How does a small protein grip a surface where hydrophobic side chains lie among acidic ones? This site on the tail terminator from Caudoviricetes offers alanine, leucine, proline and methionine to cover, alongside glutamates that need water or a polar partner. The binder is an 80-residue minibinder. All structures and binding effects here come from computation, not experiment.

Target sequence: MGYNVEATAVEVTIPAAKLPEALAALKALNQRDDLKTGGSSTGEKWFAWMDPDYDKNLHTVEDIMQEVGFQDNEMTAEGFRLGWYDSKTGGEEHFLRALAPFVDEGSYVEWEGEDRAKWRNVFRGGEMLTQTGTVTYEED

Starting binder: MKVKVFRLESTGSVWVMVANEKNRVVAFFEVPEEDVELFKKGPVDELEEIASELLKGYGDNVDPEEVRDLIRDELKRELQ

Backbone model:
Amino acid sequence: MGYNVEATAVEVTIPAAKLPEALAALKALNQRDDLKTGGSSTGEKWFAWMDPDYDKNLHTVEDIMQEVGFQDNEMTAEGFRLGWYDSKTGGEEHFLRALAPFVDEGSYVEWEGEDRAKWRNVFRGGEMLTQTGTVTYEED
Amino acid sequence: MKVKVFRLESTGSVWVMVANEKNRVVAFFEVPEEDVELFKKGPVDELEEIASELLKGYGDNVDPEEVRDLIRDELKRELQ
Repeated sequence: MGYNVEATAVEVTIPAAKLPEALAALKALNQRDDLKTGGSSTGEKWFAWMDPDYDKNLHTVEDIMQEVGFQDNEMTAEGFRLGWYDSKTGGEEHFLRALAPFVDEGSYVEWEGEDRAKWRNVFRGGEMLTQTGTVTYEED
Repeated sequence: MKVKVFRLESTGSVWVMVANEKNRVVAFFEVPEEDVELFKKGPVDELEEIASELLKGYGDNVDPEEVRDLIRDELKRELQ
């Protein structure tokens, strides 16, 4: 059960000066029960494998994105750089979309699913756009 | 250690970022307004307690005694 995805290329950066607002946007997602796939029989909801109180327990963009499933993220005095992802899908698209207003123009993530589907998230004009990939072979 | 201070134009909130000698961020937090005033004008010997409280939750990644004066200096510089 589940669907594995791999970020085959990642070029996503956030300048240090935008990190406080980026952090607030990631924390605000914890109010969006409609986006969550995890939960209890009593109606509590959470994102997949994430701490239901991640917005209270995690303190940086780096820590939250690691909880989402991105690995080897880097947070320096200059800013944040997103790391790799190779795991089950579990809501990572919502966290990427929440970051879109703060991400450097032209940032992107290329994805491949376990069924070899290909798509790309491109960050343009403060939004995240999704492009579908196809493979073609040309004859000589 | 290096400290950066940010003032958000949208809310007026003050944030502090602490990076180690490897340029890795080891703490990142909002400073309550009352603590900003204490850093600007308060007794130096009280700043370690304030810095320790602000750094609570960052474990042993940063020593409040080591960074307290850096935080004070940057808050005074950025917010004057």

At the start, the binder's strands lay F6, L8, W15, M17 and F28 against the target's helical stretch from A16 to L23. A binder loop carrying N23, R24 and V25 meets the target's E62 and its M75 to E78 segment. Each mutant is built on the running best and compared with it.

The first mutant, Y58R, is predicted to bind more tightly. The tyrosine in the binder's second helix only grazes target H59, whereas arginine packs against it, perhaps because a long, flexible chain reaches the ring more easily. Binder L8 loses its contact with target E21, but the swap is carried forward.

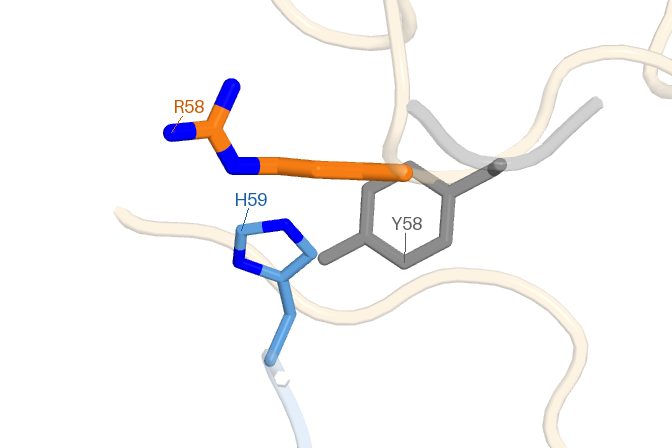
Y58R beside target H59, with the old side chain gray, the new one orange and the target blue. Each close-up shows one of several predicted models, with close polar atoms joined by dashes; the description keeps to bonds found in a majority of the models.

With W15Y/F28K, computed binding goes down sharply. Binder W15, on the second strand, covers target P20 and L23, while F28, on the third, nestles among target L19, P20, L23, T60 and M75. The mutant has no reliable bound arrangement. Shrinking one ring and putting a charge into a largely nonpolar patch could both hurt, and their effects cannot be separated.

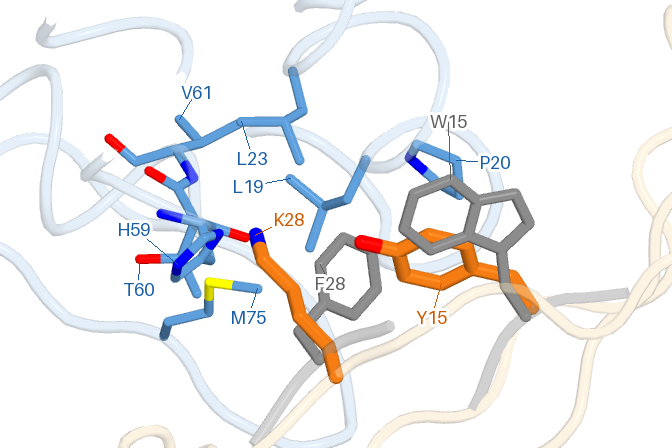
W15Y/F28K laid onto the earlier design's pose, near target L19, P20, L23 and M75.

V25Y/R58N is predicted to bind far more weakly. Binder V25 makes a backbone-to-backbone hydrogen bond with target M75 and rests against M75 and T76, and binder R58 supplies the H59 contact. The mutant cannot be placed with confidence. A bulky tyrosine may disturb the backbone pairing, and asparagine may be too short to replace arginine.

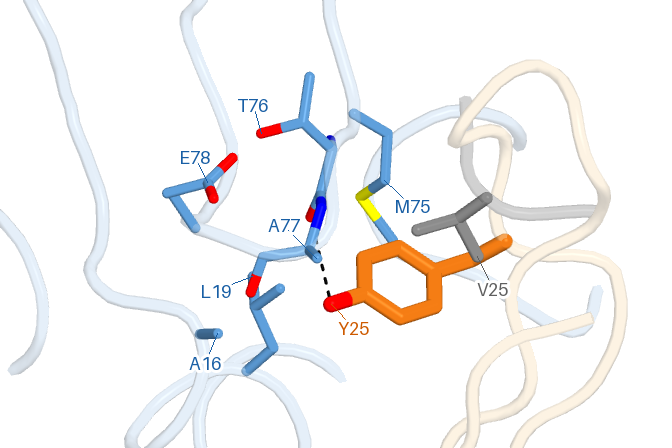
V25Y beside target M75, T76, A77 and E78.

For K4R/N23S/F28Y, the predicted effect is strongly negative. In the running best, K4 on the first strand hydrogen-bonds to the backbone of target A77, and N23 to target E78. No dependable pose emerges after the swaps. Serine may fall short of E78, and tyrosine brings a hydroxyl into F28's nonpolar surroundings, but no single swap can be blamed.

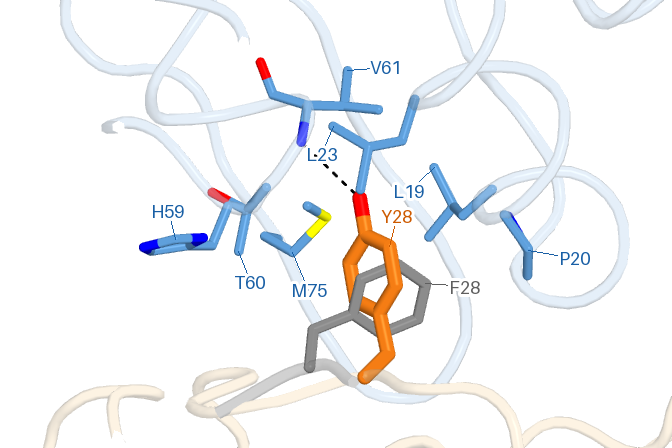
F28Y among target L19, P20, L23, T60 and M75.

P32D leaves predicted binding essentially unchanged. Neither proline nor aspartate at this binder loop position keeps a contact with the target, which probably explains the indifference. The running best still carries only Y58R.

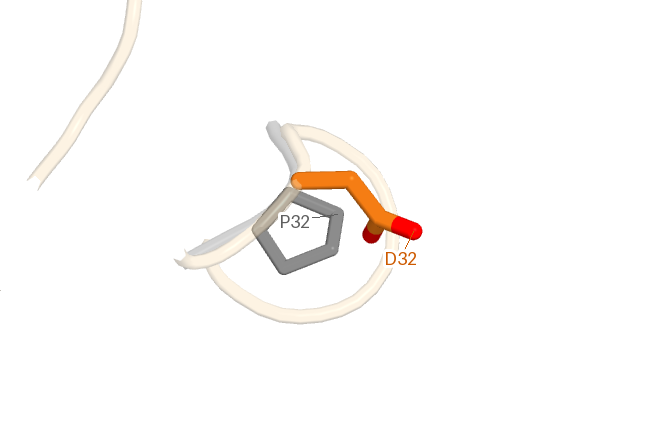
P32D, with no target residue close enough to draw.

With S10N, predicted affinity stays about level. Serine on the binder's first strand hydrogen-bonds to target E21, while asparagine merely brushes it. That bond seems to be worth little, as is common where water can substitute. The swap is not kept.

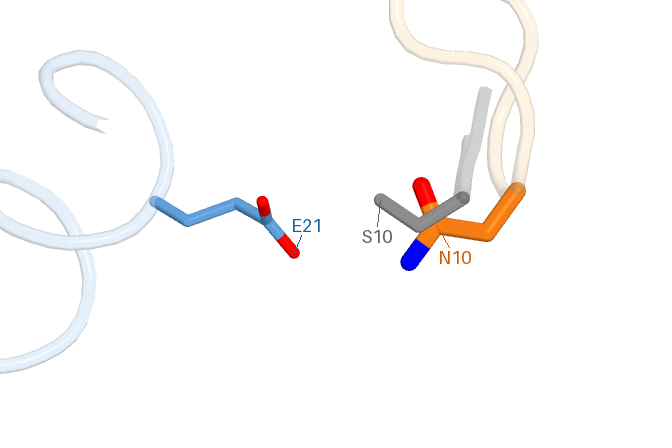
S10N next to target E21.

Predicted affinity decreases with S10A/N23D/E37D. Alanine gives up the bond to target E21. Binder D23 loses asparagine's bond to target E78 and only skims M75, T76 and A77, while position 37, in the binder's first helix, has no lasting contact either way. Since the E21 bond looked dispensable, N23D is the likeliest cause: it replaces a hydrogen-bond donor with a negative charge near a glutamate.

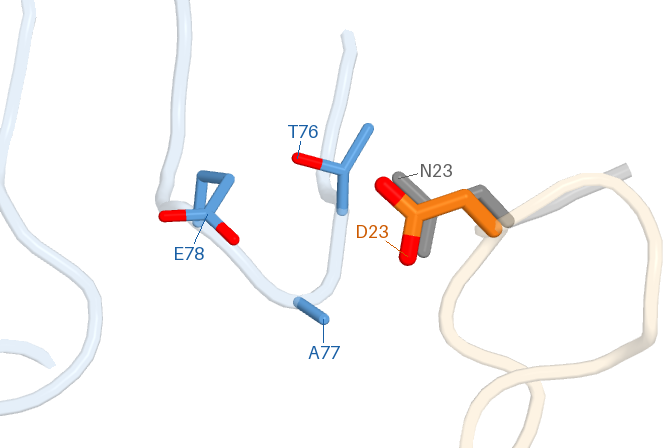
N23D near target T76, A77 and E78.

E46D/G57D/R77K reduces predicted binding. Binder positions 46 and 77, in the second and third helices, hold no steady contact before or after. G57, also in the second helix, loses its faint touch on target H59 on becoming aspartate, and binder L8 regains target E21. These small shifts do not explain the decline.

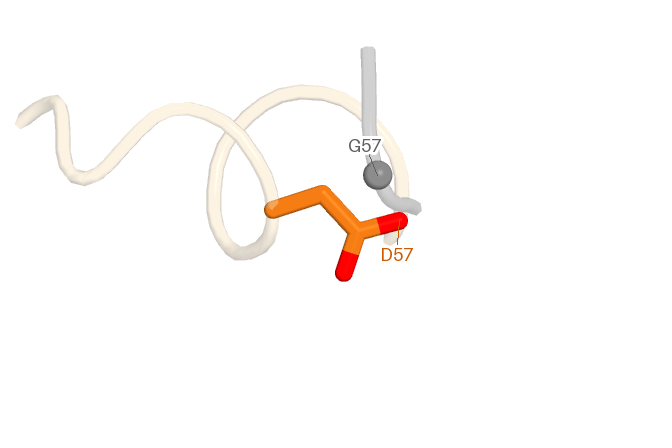
G57D, with the old binder laid onto the new pose and no target residue near enough to draw.

F28L on its own sends computed binding steeply down. Leucine still reaches target L19 and L23 but loses P20, T60 and M75, and binder R24 comes away from target E74. Being hydrophobic is apparently insufficient here: the broad, flat phenyl ring seems to bridge the target's helix and strand in a way leucine cannot.

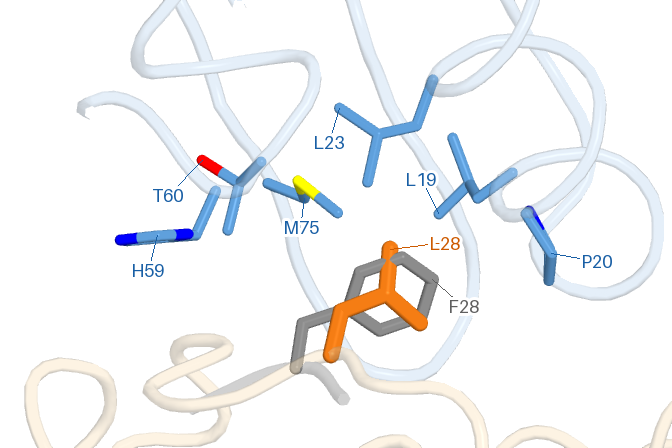
F28L among target L19, P20, L23, T60 and M75.

M17Q/F28I/G57L is predicted to bind much more weakly. Binder M17, on the second strand, lies against target A16 and A77, F28 fills its patch, and G57 sits at the edge of target H59. The mutant's placement is too uncertain to give contacts. Isoleucine plausibly shares leucine's shortcoming, though a polar glutamine between alanines or extra bulk at 57 may contribute.

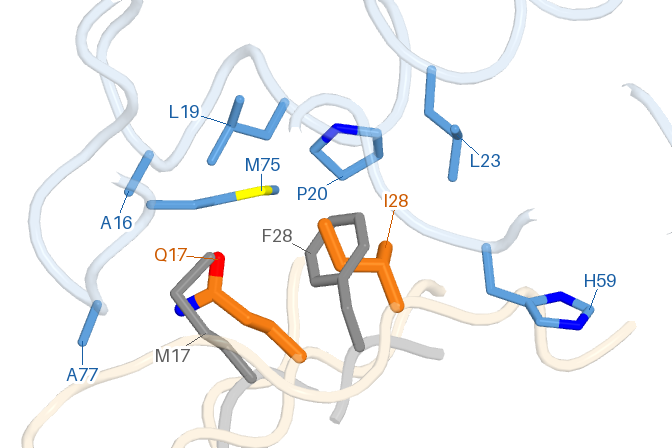
M17Q/F28I near target A16, L19, P20, L23, M75 and A77.

For K4Y/F28L/S52N, predicted binding is greatly reduced. The swaps remove the lysine that bonds to target A77 as well as the ring at 28, while S52, in the binder's second helix, has no regular partner. No convincing complex results. F28L was damaging alone and could suffice, so little can be learned about its companions.

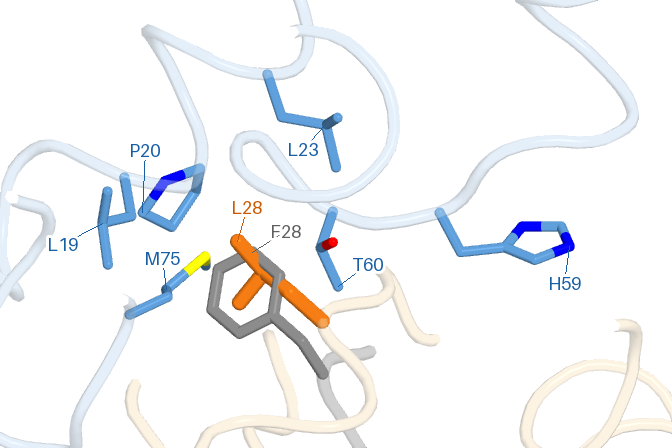
F28L facing target L19, P20, L23, H59, T60 and M75.

With F6I/V36Q, predicted affinity increases. Isoleucine on the binder's first strand touches target A17 and P20, just as phenylalanine does in the running best, and position 36, in the first helix, stays out of the interface. Binder L8 recovers its packing against target E21 as S10 loses its bond there. A smaller, strand-favoring side chain may let the sheet settle better, although neither swap is tested alone. Both join Y58R in the running best.

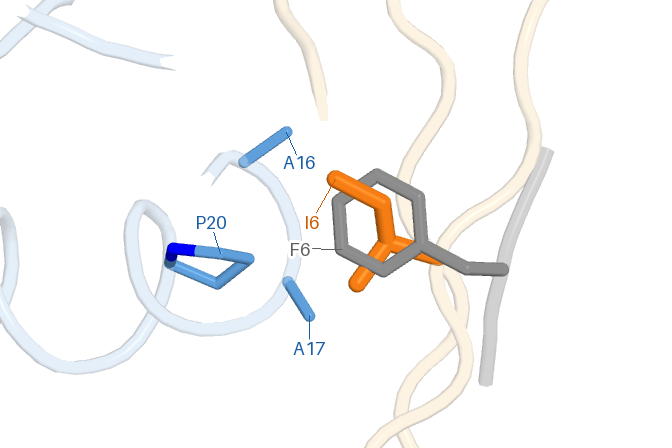
F6I beside target A16, A17 and P20.

K4R/T11E/P32D has a positive predicted effect. Where lysine bonded to the backbone of target A77, R4 lies against A77 and forms a salt bridge with target E78. Binder loop residue 11, previously without a partner, now puts a negative charge near target E21, and D32 remains uninvolved. The first strand's contacts also shift: I6 trades target A17 and P20 for A77, L8 trades E21 for A16, and S10 meets P20.

The salt bridge may outweigh the repulsion, but it is not isolated. K4R's presence here also suggests that the earlier K4R/N23S/F28Y loss owed more to the other swaps. All of K4R/T11E/P32D is carried forward.

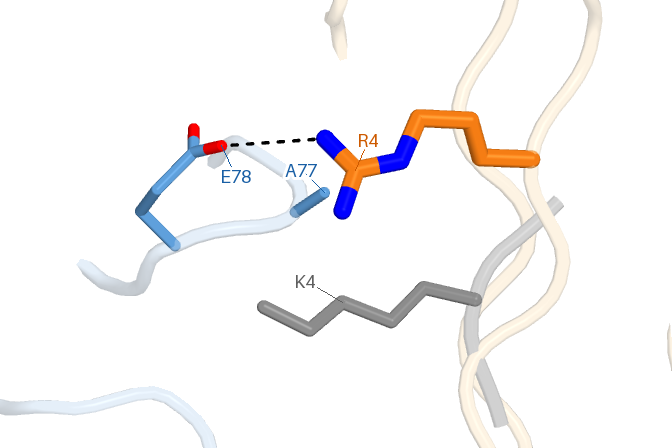
K4R near target A77 and E78, with the old binder laid onto the new pose.

Computed binding goes down with R4P. Proline keeps the contact with target A77 but forfeits the salt bridge to E78. This supports a role for the charge pair, although proline also lacks a backbone NH and may unsettle the strand.

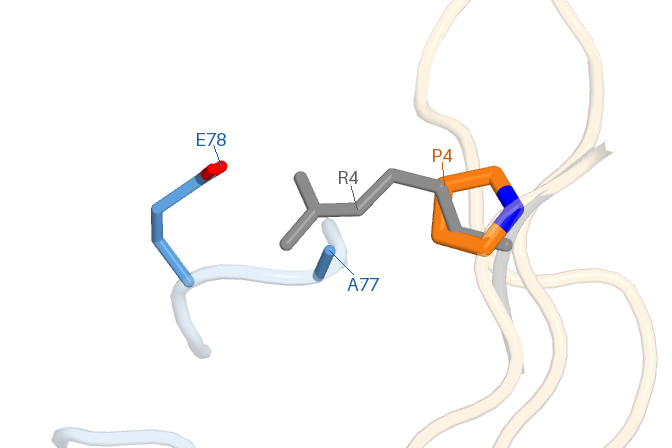
R4P beside target A77 and E78.

I6L/S10A/E11K makes no appreciable difference to predicted affinity. Binder L6 preserves the contact with target A77, and A10 that with P20. K11 removes the like-charge pairing and leans on target E21 without forming a salt bridge. Charge here may matter little, or the swaps may offset one another. The running best stands.

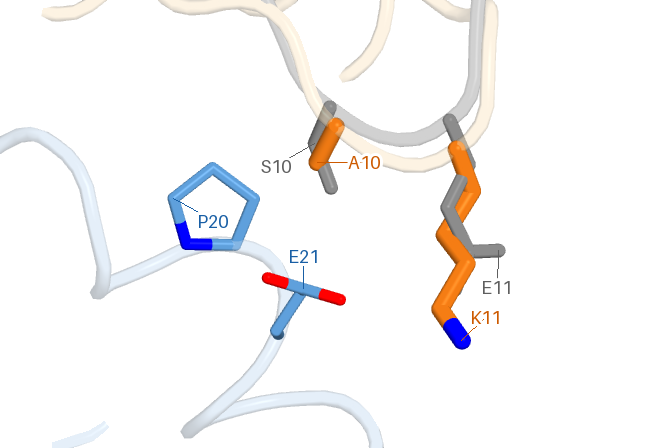
S10A/E11K near target P20 and E21.

I6Y/M17Y/F28L is predicted to bind far more weakly. Binder I6 and M17 both rest on target A77, and F28 still spans its patch. The mutant yields no trustworthy pose. Two tyrosines may crowd the space around A77, but F28L again offers a sufficient explanation.

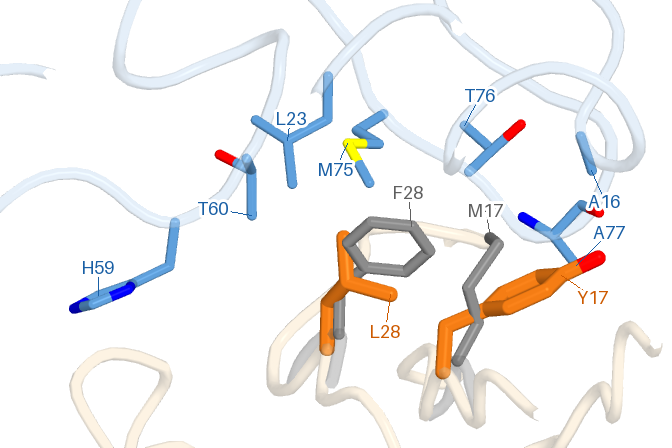
M17Y/F28L laid onto the earlier design's pose, near target A16, L23, M75 and A77.

The best design overall is K4R/F6I/T11E/P32D/V36Q/Y58R, predicted to bind far more tightly than the start, with a confidently modelled interface.

Final binder: MKVRVIRLESEGSVWVMVANEKNRVVAFFEVDEEDQELFKKGPVDELEEIASELLKGRGDNVDPEEVRDLIRDELKRELQ

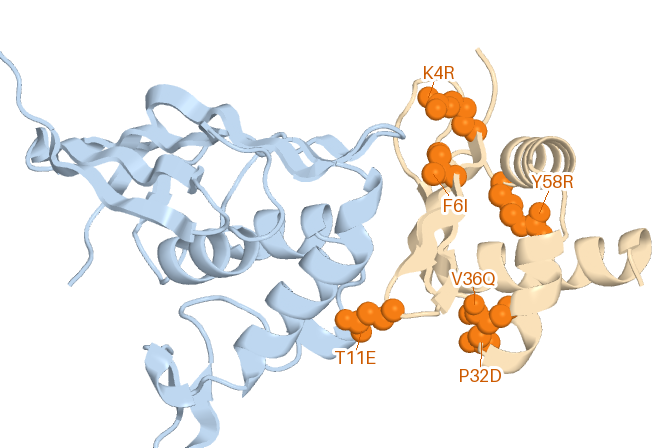
The final complex, with the target pale blue, the binder pale orange and side chains that differ from the start as orange spheres.

The predictions favor, most clearly, phenylalanine at binder position 28, covering target L19, P20, L23, T60 and M75. Around it they retain W15 against the target helix, M17 against A77, and V25 paired with the backbone of M75, though these were only changed alongside other swaps. For the target's acids, they favor donors and positive charges: binder R4 and N23 at E78, with the untested R24 at E62. Arginine is preferred over tyrosine at binder position 58, although its H59 contact does not persist in the final model. An aliphatic side chain suits position 6, and positions 10, 11 and 32 appear tolerant.

The predictions argue against replacing F28, even with leucine, and against proline at position 4. More tentatively, they disfavor an acid at 23 and bulky tyrosines at 6, 17 or 25.